Q: The target is translation initiation factor 1A: MEIEEIRIRYPEKDEVIGIVEEKLGGAHFRVACTDGKVRLCRIPGAKKRDLWIDLDMVVLVKPWELQPDERGDIVMKYNEQQVRELKRKKLLD
The starting antibody Fv, numbered sequentially along each chain, is: VH: EVQLLESGGRLVQPGGSLTLSCAASGFTVSKHRMSWLRQAPGKGLEWVSGIFRVFGFPYYAASVKGRFTISRDNSKNTLYLQMNSLTADDTAVYYCAKESSSDDSGDSFDYWGQGTLVTVSS VL: DIQMTQSPSTLSASVGDRVNITCRASQSVEDFLAWYQQKPGKAPKFLMYKGSTLQTGVPSRFSGSGSGTEFTLTISSLQPDDFATYYCQHSLGTKTTFGQGTKVEIK

Backbone model:
């Protein structure tokens, strides 16, 4: 049993958890978000971040200011341990 | 072999209701984004409604929102479209379609059913 | 919503002709554009996606070009099987729209 707390980035007020619904090509992803919205998302600075995103991964999304219900940036992905913690905290079903 | 088979199209009176079905084989409906599209006689293609795979969130064209309900029954591998408050503008051949599985295909539809005709007339 | 406009609406051509069909989007769809072929009484057939990538089984005489707001479908040497109506569709975003169609008729 770990004696340390699981390190996890929780959503800020302007962020939402989502699951990758679809890969659209060209570093575009459709993400089904826990707030009931489905957003077209990109990895910001994709060349700089080196994030590998695939179907069904749990990700943190920051909706765009201009089209917050339709567009967003993928901030990070969660690993399996982090996903279990999100579910325990009722932030993800 | 992927197949989609629509059924339930018929003549209905204005204000009436109708449910369309789309039986799928050769793939699992819940593993793909699915849509209904329609084509009025002599007119072009119009997307009507879709359902996402992960949470099953439905979404609708403005022309049908509030009147139509898309749903799926994963145990029957079947897609449905419940249509209420029908008007003559809803007269069309209705197609169900599977979103393409290719990573680069975007929101395109690689398999379509043969269509089922809905006629709304007094 | 993104509006898709095709030109021409109708095109008369002979077997062997080179034909071009243009599709314009009201705002950039990047390269997320698909083309479909439809014959009377039949469901649409998926021809190509990503503006230029041919679906399996589509003859090489079909090609696509463009990005952003303007796309072109080209048939390099029209065959009898190619007389049909062609539709473009933007494939970016959740609420997709189609062009109004281009009917390719025998001259």
């Amino acid at each position: 049993m770990e004696i340390e707390e699981i390190r996890i980035r929780y959503p800020e007020k302007d962020e939402v958890i989502g699951i990758v619904e679809e890969k659209l090509g060209g570093a575009h992803f459709r993400v089904a978000c826990t707030d009931g919205k489905v957003r077209l998302c990109r990895i910001p600075g994709a060349k700089k971040r080196d994030l590998w995103i695939d179907l069904d991964m749990v990700v943190l999304v920051k909706p765009w200011e201009l089209q917050p219900d339709e567009r967003g940036d993928i901030v990070m992905k969660y690993n399996e341990q982090q996903v279990r913690e999100l579910k325990r905290k009722k932030l993800l079903d | 072999e992927v197949q989609l088979l629509e059924s339930g199209g018929r003549l209905v009176q204005p204000g009436g209701s109708l449910t369309l079905s789309c039986a799928a084989s050769g793939f699992t409906v819940s593993k793909h984004r699915m849509s209904w599209l329609r084509q009025a006689p002599g007119k072009g293609l119009e997307w009507v409604s879709g359902i996402f795979r992960v949470f099953g969130f439905p979404y609708y064209a403005a022309s049908v929102k509030g009147r139509f309900t898309i749903s799926r029954d994963n145990s029957k591998n079947t897609l449905y479209l419940q249509m209420n408050s029908l008007t003559a503008d809803d007269t069309a051949v209705y197609y169900c379609a599977k979103e393409s599985s290719s990573d680069d295909s975007g929101d395109s539809f690689d398999y379509w059913g043969q269509g089922t005709l809905v006629t709304v007339s007094s | 919503d993104i509006q898709m406009t095709q030109s021409p609406s109708t095109l008369s051509a002979s077997v062997g002709d080179r034909v071009n069909i243009t599709c314009r989007a009201s705002q950039s769809v990047e390269d997320f554009l698909a083309w479909y072929q439809q014959k009377p009484g039949k469901a649409p057939k998926f021809l190509m996606y990503k503006g230029s990538t041919l679906q399996t089984g589509v003859p090489s005489r079909f090609s696509g070009s463009g990005s952003g707001t303007e796309f072109t479908l080209t048939i390099s040497s029209l065959q009898p099987d190619d007389f049909a109506t062609y539709y473009c569709q933007h494939s970016l975003g959740t609420k997709t729209t189609f062009g109004q169609g281009t009917k390719v008729e025998i001259k």

A: All structures and binding changes here are computed predictions, unconfirmed by measurement.

Q: The first trial is VH Phe52Tyr, at a ring that rests against target Glu21, Arg30 and Val38. What happens?

A: Predicted binding stays about the same, so the starting design remains the running best. Tyrosine touches the same residues, and its hydroxyl apparently adds little.

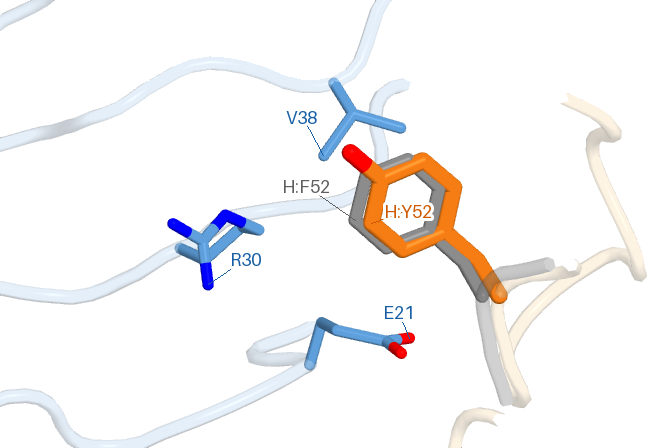
VH Phe52Tyr beside target Glu21, Arg30 and Val38, with the old side chain gray, the new one orange and target residues blue. Each close-up shows one of several predicted models, with close polar atoms joined by dashes; the discussion ignores those that don't recur across predictions.

Q: What about VH Asp107Glu with VL Ser91Asn? The aspartate forms a salt bridge with target Arg30 but lies near the similarly charged Glu22; the serine has no steady contact.

A: This is expected to be a stronger binder and becomes the running best. Neither new residue touches the target steadily, and VH Val54 loses its packing against target Glu21. Reduced repulsion from Glu22 might help, but the contacts do not clearly explain the gain.

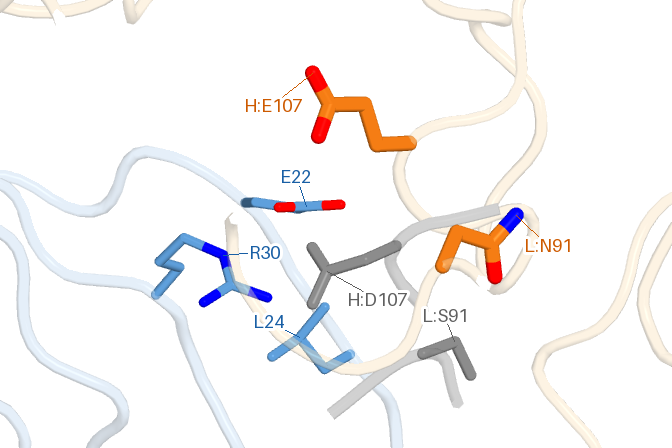
VH Asp107Glu and VL Ser91Asn with target Glu22, Leu24 and Arg30.

Q: VH Arg53, in CDR-H2, hydrogen-bonds to the backbone of target Val20 and Glu21 and pairs with Asp56. It also lies against Glu21 and bonds to it through its own backbone. How does Arg53Asn fare?

A: A much weaker binder is expected, so arginine stays. No reliable bound arrangement emerges. Asparagine probably lacks the reach and charge to span those partners.

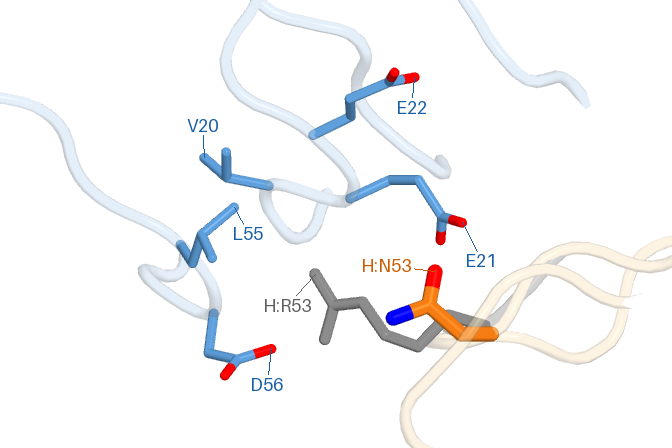
VH Arg53Asn, laid onto the earlier design's pose, with target Val20, Glu21 and Asp56.

Q: And VH Phe57Pro, where the ring covers target Gly36 and Val38?

A: It is expected to be a far weaker binder and is dropped. Its placement is uncertain; proline removes the broad ring and may distort the loop.

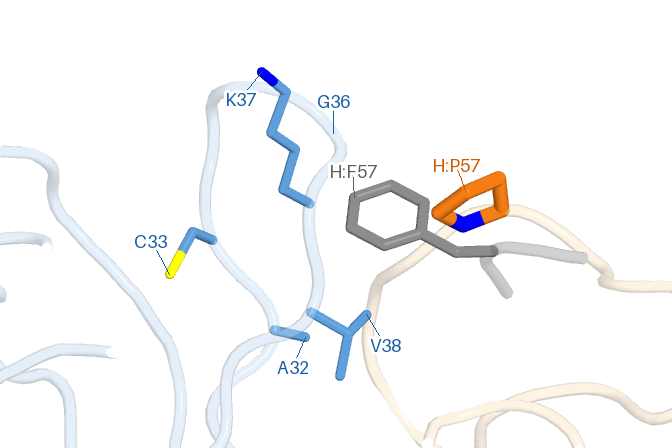
VH Phe57Pro near target Gly36, Lys37 and Val38.

Q: VH Glu99, in CDR-H3, sits close to target Glu22. What does Glu99Ser do?

A: The variant is expected to be a stronger binder and is carried forward. Serine makes no steady contact, but VH Asp104 gains a hydrogen bond between its backbone and that of target Lys23, and the VL Asn91 backbone bonds to target Arg30. Removing repulsion between acids likely lets the loops settle.

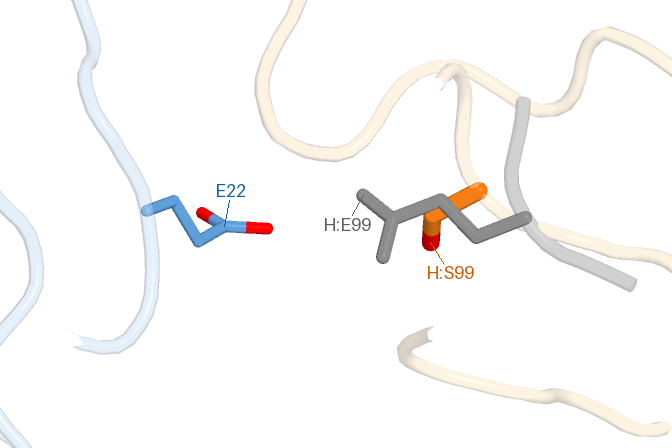
VH Glu99Ser beside target Glu22.

Q: Next come VH Phe55Ile, VH Gly106Tyr and VL Asn91Tyr together. The phenylalanine rests on target Ile19 and Ala32, the glycine grazes Glu22 and Leu24, and the asparagine's backbone bonds to Arg30.

A: The expectation is a much weaker binder, so none is kept. The complex cannot be modelled with confidence. Lost ring packing or crowding by the tyrosines could be responsible.

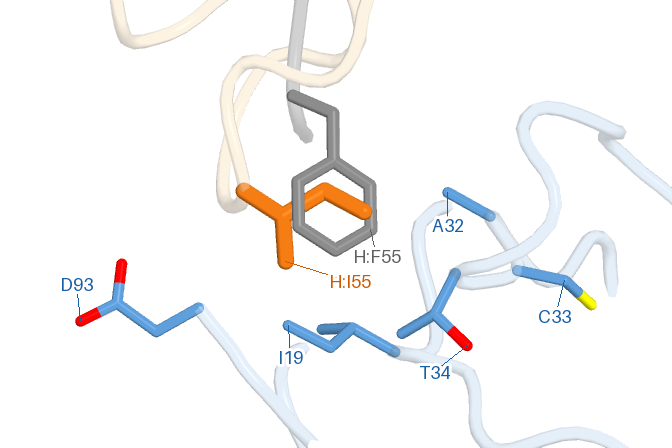
VH Phe55Ile near target Ile19 and Ala32.

Q: What of VH Val54Leu with VH Phe57Tyr? The valine touches target Ile19 and Ala32, with a backbone hydrogen bond to Glu21, while the phenylalanine covers Gly36 and Val38.

A: This pair is expected to give a weaker binder and is set aside. Leucine adds packing against target Glu21, and tyrosine bonds to the Cys33 backbone. However, losses elsewhere include VL Glu30's salt bridge to target Arg71 and VL Asn91's bond to target Arg30. The extra bulk may shift the whole fit.

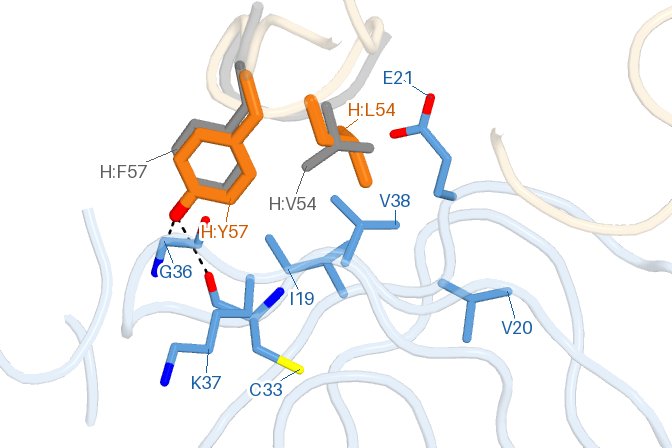
VH Val54Leu and Phe57Tyr with target Ile19, Glu21, Cys33 and Val38.

Q: Another trial combines VH Arg33Gly, Arg53His and Ser105Gly. VH Arg33 pairs with target Glu22 near Arg30, VH Arg53 holds target Val20, Glu21 and Asp56, and the serine has no steady partner.

A: It is expected to be a far weaker binder, with no dependable placement, and is discarded. Losing VH Arg53 could suffice, though the replacements are not separated here.

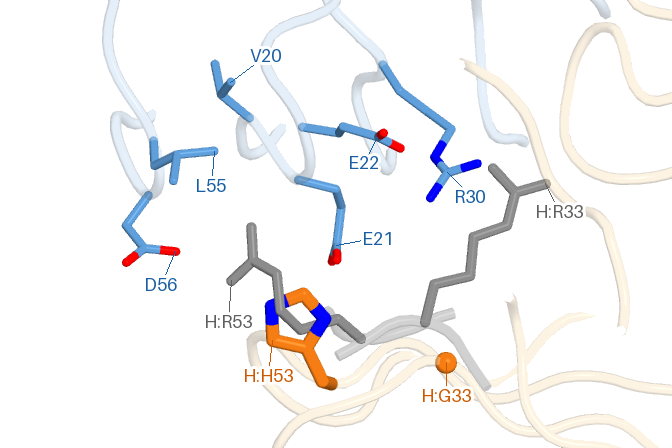
VH Arg53His and Arg33Gly with target Glu21, Glu22, Arg30 and Asp56.

Q: How about VH Phe55Leu with VH Phe57Glu? The first ring meets target Ile19 and Ala32, the second Gly36 and Val38.

A: A much weaker binder is expected, and the running best stands. Leucine keeps only Ala32, glutamate just brushes Gly36, and VH Val54 and Asp104 also lose contacts. This largely nonpolar patch seems to need hydrophobic cover.

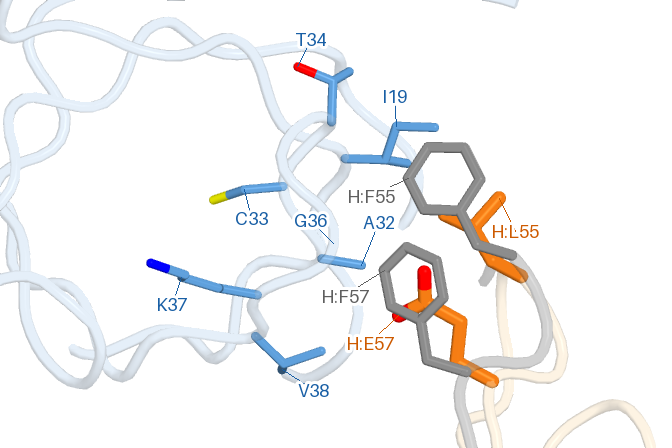
VH Phe55Leu and Phe57Glu with target Ile19, Ala32, Gly36 and Val38.

Q: VL Gly93, in CDR-L3, only skims target Arg30. What comes of Gly93Tyr?

A: Expected binding is essentially unchanged, so glycine stays. Tyrosine hydrogen-bonds to target Gln67 and Arg71 and leans on Glu70 and Arg71. The cost of stripping water from these polar groups may offset the new contacts.

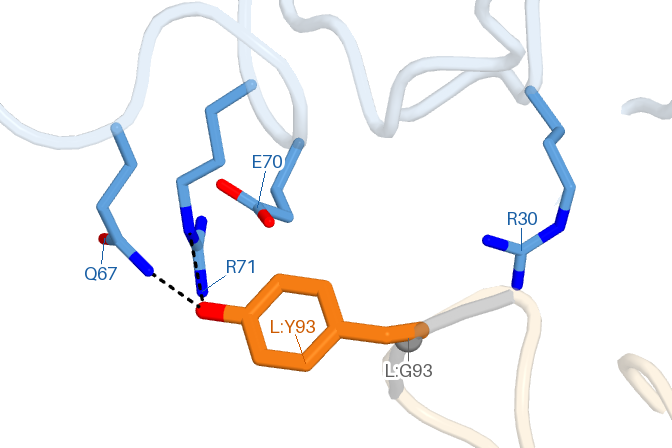
VL Gly93Tyr with target Arg30, Gln67, Glu70 and Arg71.

Q: And VH Arg33Tyr, Glu107Ser and Ser108Val together? The arginine, in CDR-H1, pairs with target Glu22 close to the positive Arg30. The glutamate hardly reaches Glu22, and the serine has no steady contact.

A: The combination is expected to be a stronger binder and becomes the running best. VH Ser107 hydrogen-bonds to target Glu22, while the new tyrosine and valine make no steady contact. VH Phe52 gains packing against target Arg30, VH Phe57 reaches target Lys37, and VH Tyr59 bonds to the backbone of target Val38. Less charge around Glu22 and Arg30 may help, but no single replacement can be credited.

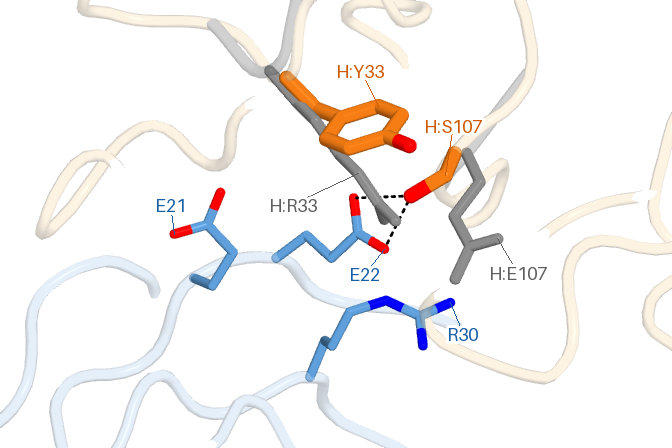
VH Arg33Tyr and Glu107Ser with target Glu21, Glu22 and Arg30.

Q: What about VH Phe52Tyr, Val54Thr and Phe57Leu? On the target, the first residue touches Glu21, Arg30 and Val38; the second Ile19, Glu21 and Ala32; the third Ala32, Gly36, Lys37 and Val38.

A: A comparable binder is expected, and none is adopted. Tyrosine keeps the same partners, threonine trades packing against Glu21 for another hydrogen bond to it, and leucine loses Lys37. VH Phe55 gains target Cys33 and Thr34, so the patch probably stays adequately covered.

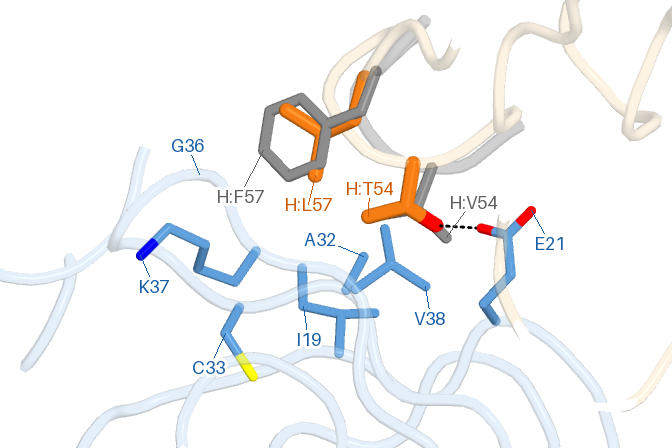
VH Phe57Leu and Val54Thr with target Ile19, Glu21, Ala32 and Val38.

Q: Suppose VH Phe52Tyr comes with VL Phe32Leu. The VH ring meets target Glu21, Arg30 and Val38, and the VL ring target Leu24 and Leu40.

A: Predicted binding is similar, leaving the running best in place. Tyrosine preserves its contacts, while leucine retains only Leu24, suggesting that this position's contact with Leu40 is dispensable.

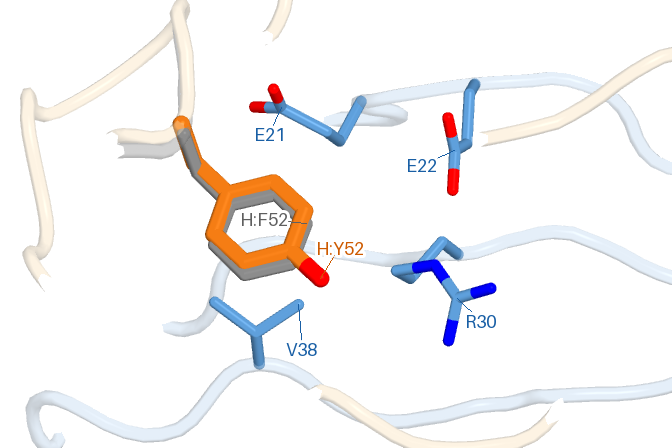
VH Phe52Tyr with target Glu21, Glu22, Arg30 and Val38.

Q: How do VH Arg53Leu, Tyr59Leu and Gly106Asp fare? The arginine engages target Val20, Glu21 and Asp56, the tyrosine touches Val38 and bonds to its backbone, and the glycine grazes Glu22 and Leu24.

A: They are expected to make a much weaker binder and are dropped. No trustworthy complex emerges. Leucine side chains cannot supply those polar bonds, and aspartate may repel Glu22.

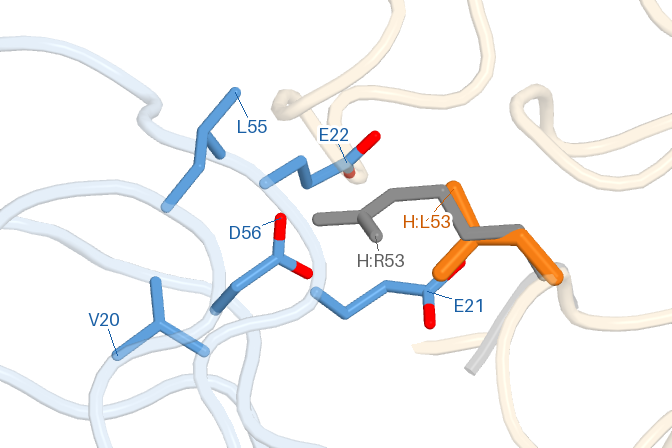
VH Arg53Leu, laid onto the earlier design's pose, with target Val20, Glu21 and Asp56.

Q: What does VH Phe57Tyr do alone, at the ring lying over target Ala32, Gly36, Lys37 and Val38?

A: It is expected to bind about equally well, so phenylalanine stays. Tyrosine gains a bond to the target Cys33 backbone but loses Ala32. This points to VH Val54Leu as the likelier problem in their earlier pairing, although the background has changed.

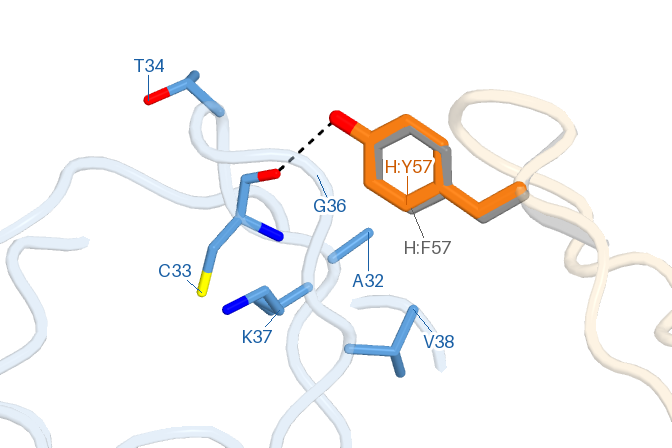
VH Phe57Tyr with target Ala32, Cys33, Gly36, Lys37 and Val38.

Q: And VH Arg53Gly, at the residue linking target Val20, Glu21 and Asp56?

A: A far weaker binder is expected, and arginine is retained. The variant cannot be placed reliably, plausibly because glycine offers no side-chain bonds and loosens the loop.

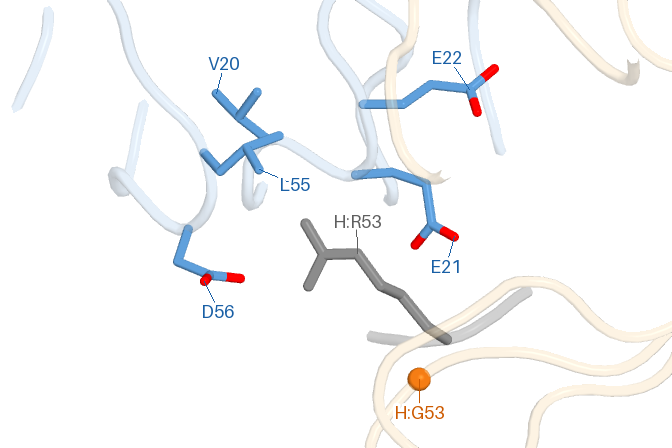
VH Arg53Gly, laid onto the earlier design's pose, with target Val20, Glu21 and Asp56.

Q: Which design is best overall?

A: It carries VH Arg33Tyr, Glu99Ser, Asp107Ser (by way of glutamate) and Ser108Val, plus VL Ser91Asn, and is expected to be a much stronger binder than the start. Its sequence is: VH: EVQLLESGGRLVQPGGSLTLSCAASGFTVSKHYMSWLRQAPGKGLEWVSGIFRVFGFPYYAASVKGRFTISRDNSKNTLYLQMNSLTADDTAVYYCAKSSSSDDSGSVFDYWGQGTLVTVSS VL: DIQMTQSPSTLSASVGDRVNITCRASQSVEDFLAWYQQKPGKAPKFLMYKGSTLQTGVPSRFSGSGSGTEFTLTISSLQPDDFATYYCQHNLGTKTTFGQGTKVEIK

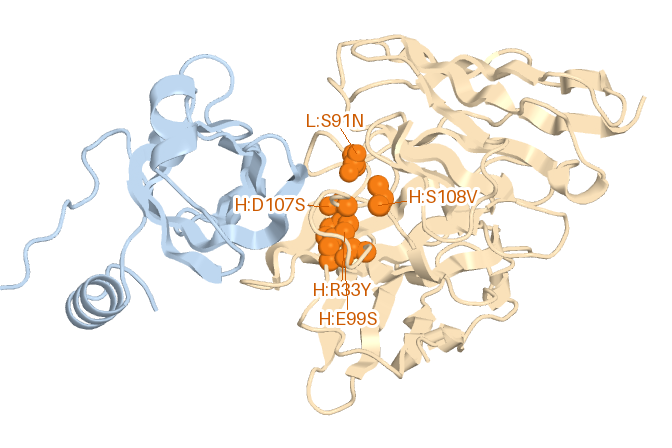
The final complex, with the target pale blue, the binder pale orange and side chains that differ from the start as orange spheres.

Q: What does this target want from a binder?

A: The predictions favor an interface built around CDR-H2. VH Arg53 supplies a long, positive side chain for target Asp56 and the Val20 and Glu21 backbone. Rings at VH 52, 55 and 59, a compact residue at VH 54, and an aromatic or possibly leucine at VH 57 cover the target strands around Ile19, Ala32 and Val38. Hydrophobic VL Phe32 and Leu92 cover target Leu24 and Leu40, while VH Asp103 and VL Glu30 pair with target Lys23 and Arg71, respectively.

Near target Glu22, the predictions favor small neutral residues at VH 99 and probably VH 107. They disfavor replacing VH Arg53 or putting proline at VH 57. Combined replacements also caution against extra bulk at VH 54, smaller side chains at VH 55, an acid at VH 57 and substitution of VH Gly106.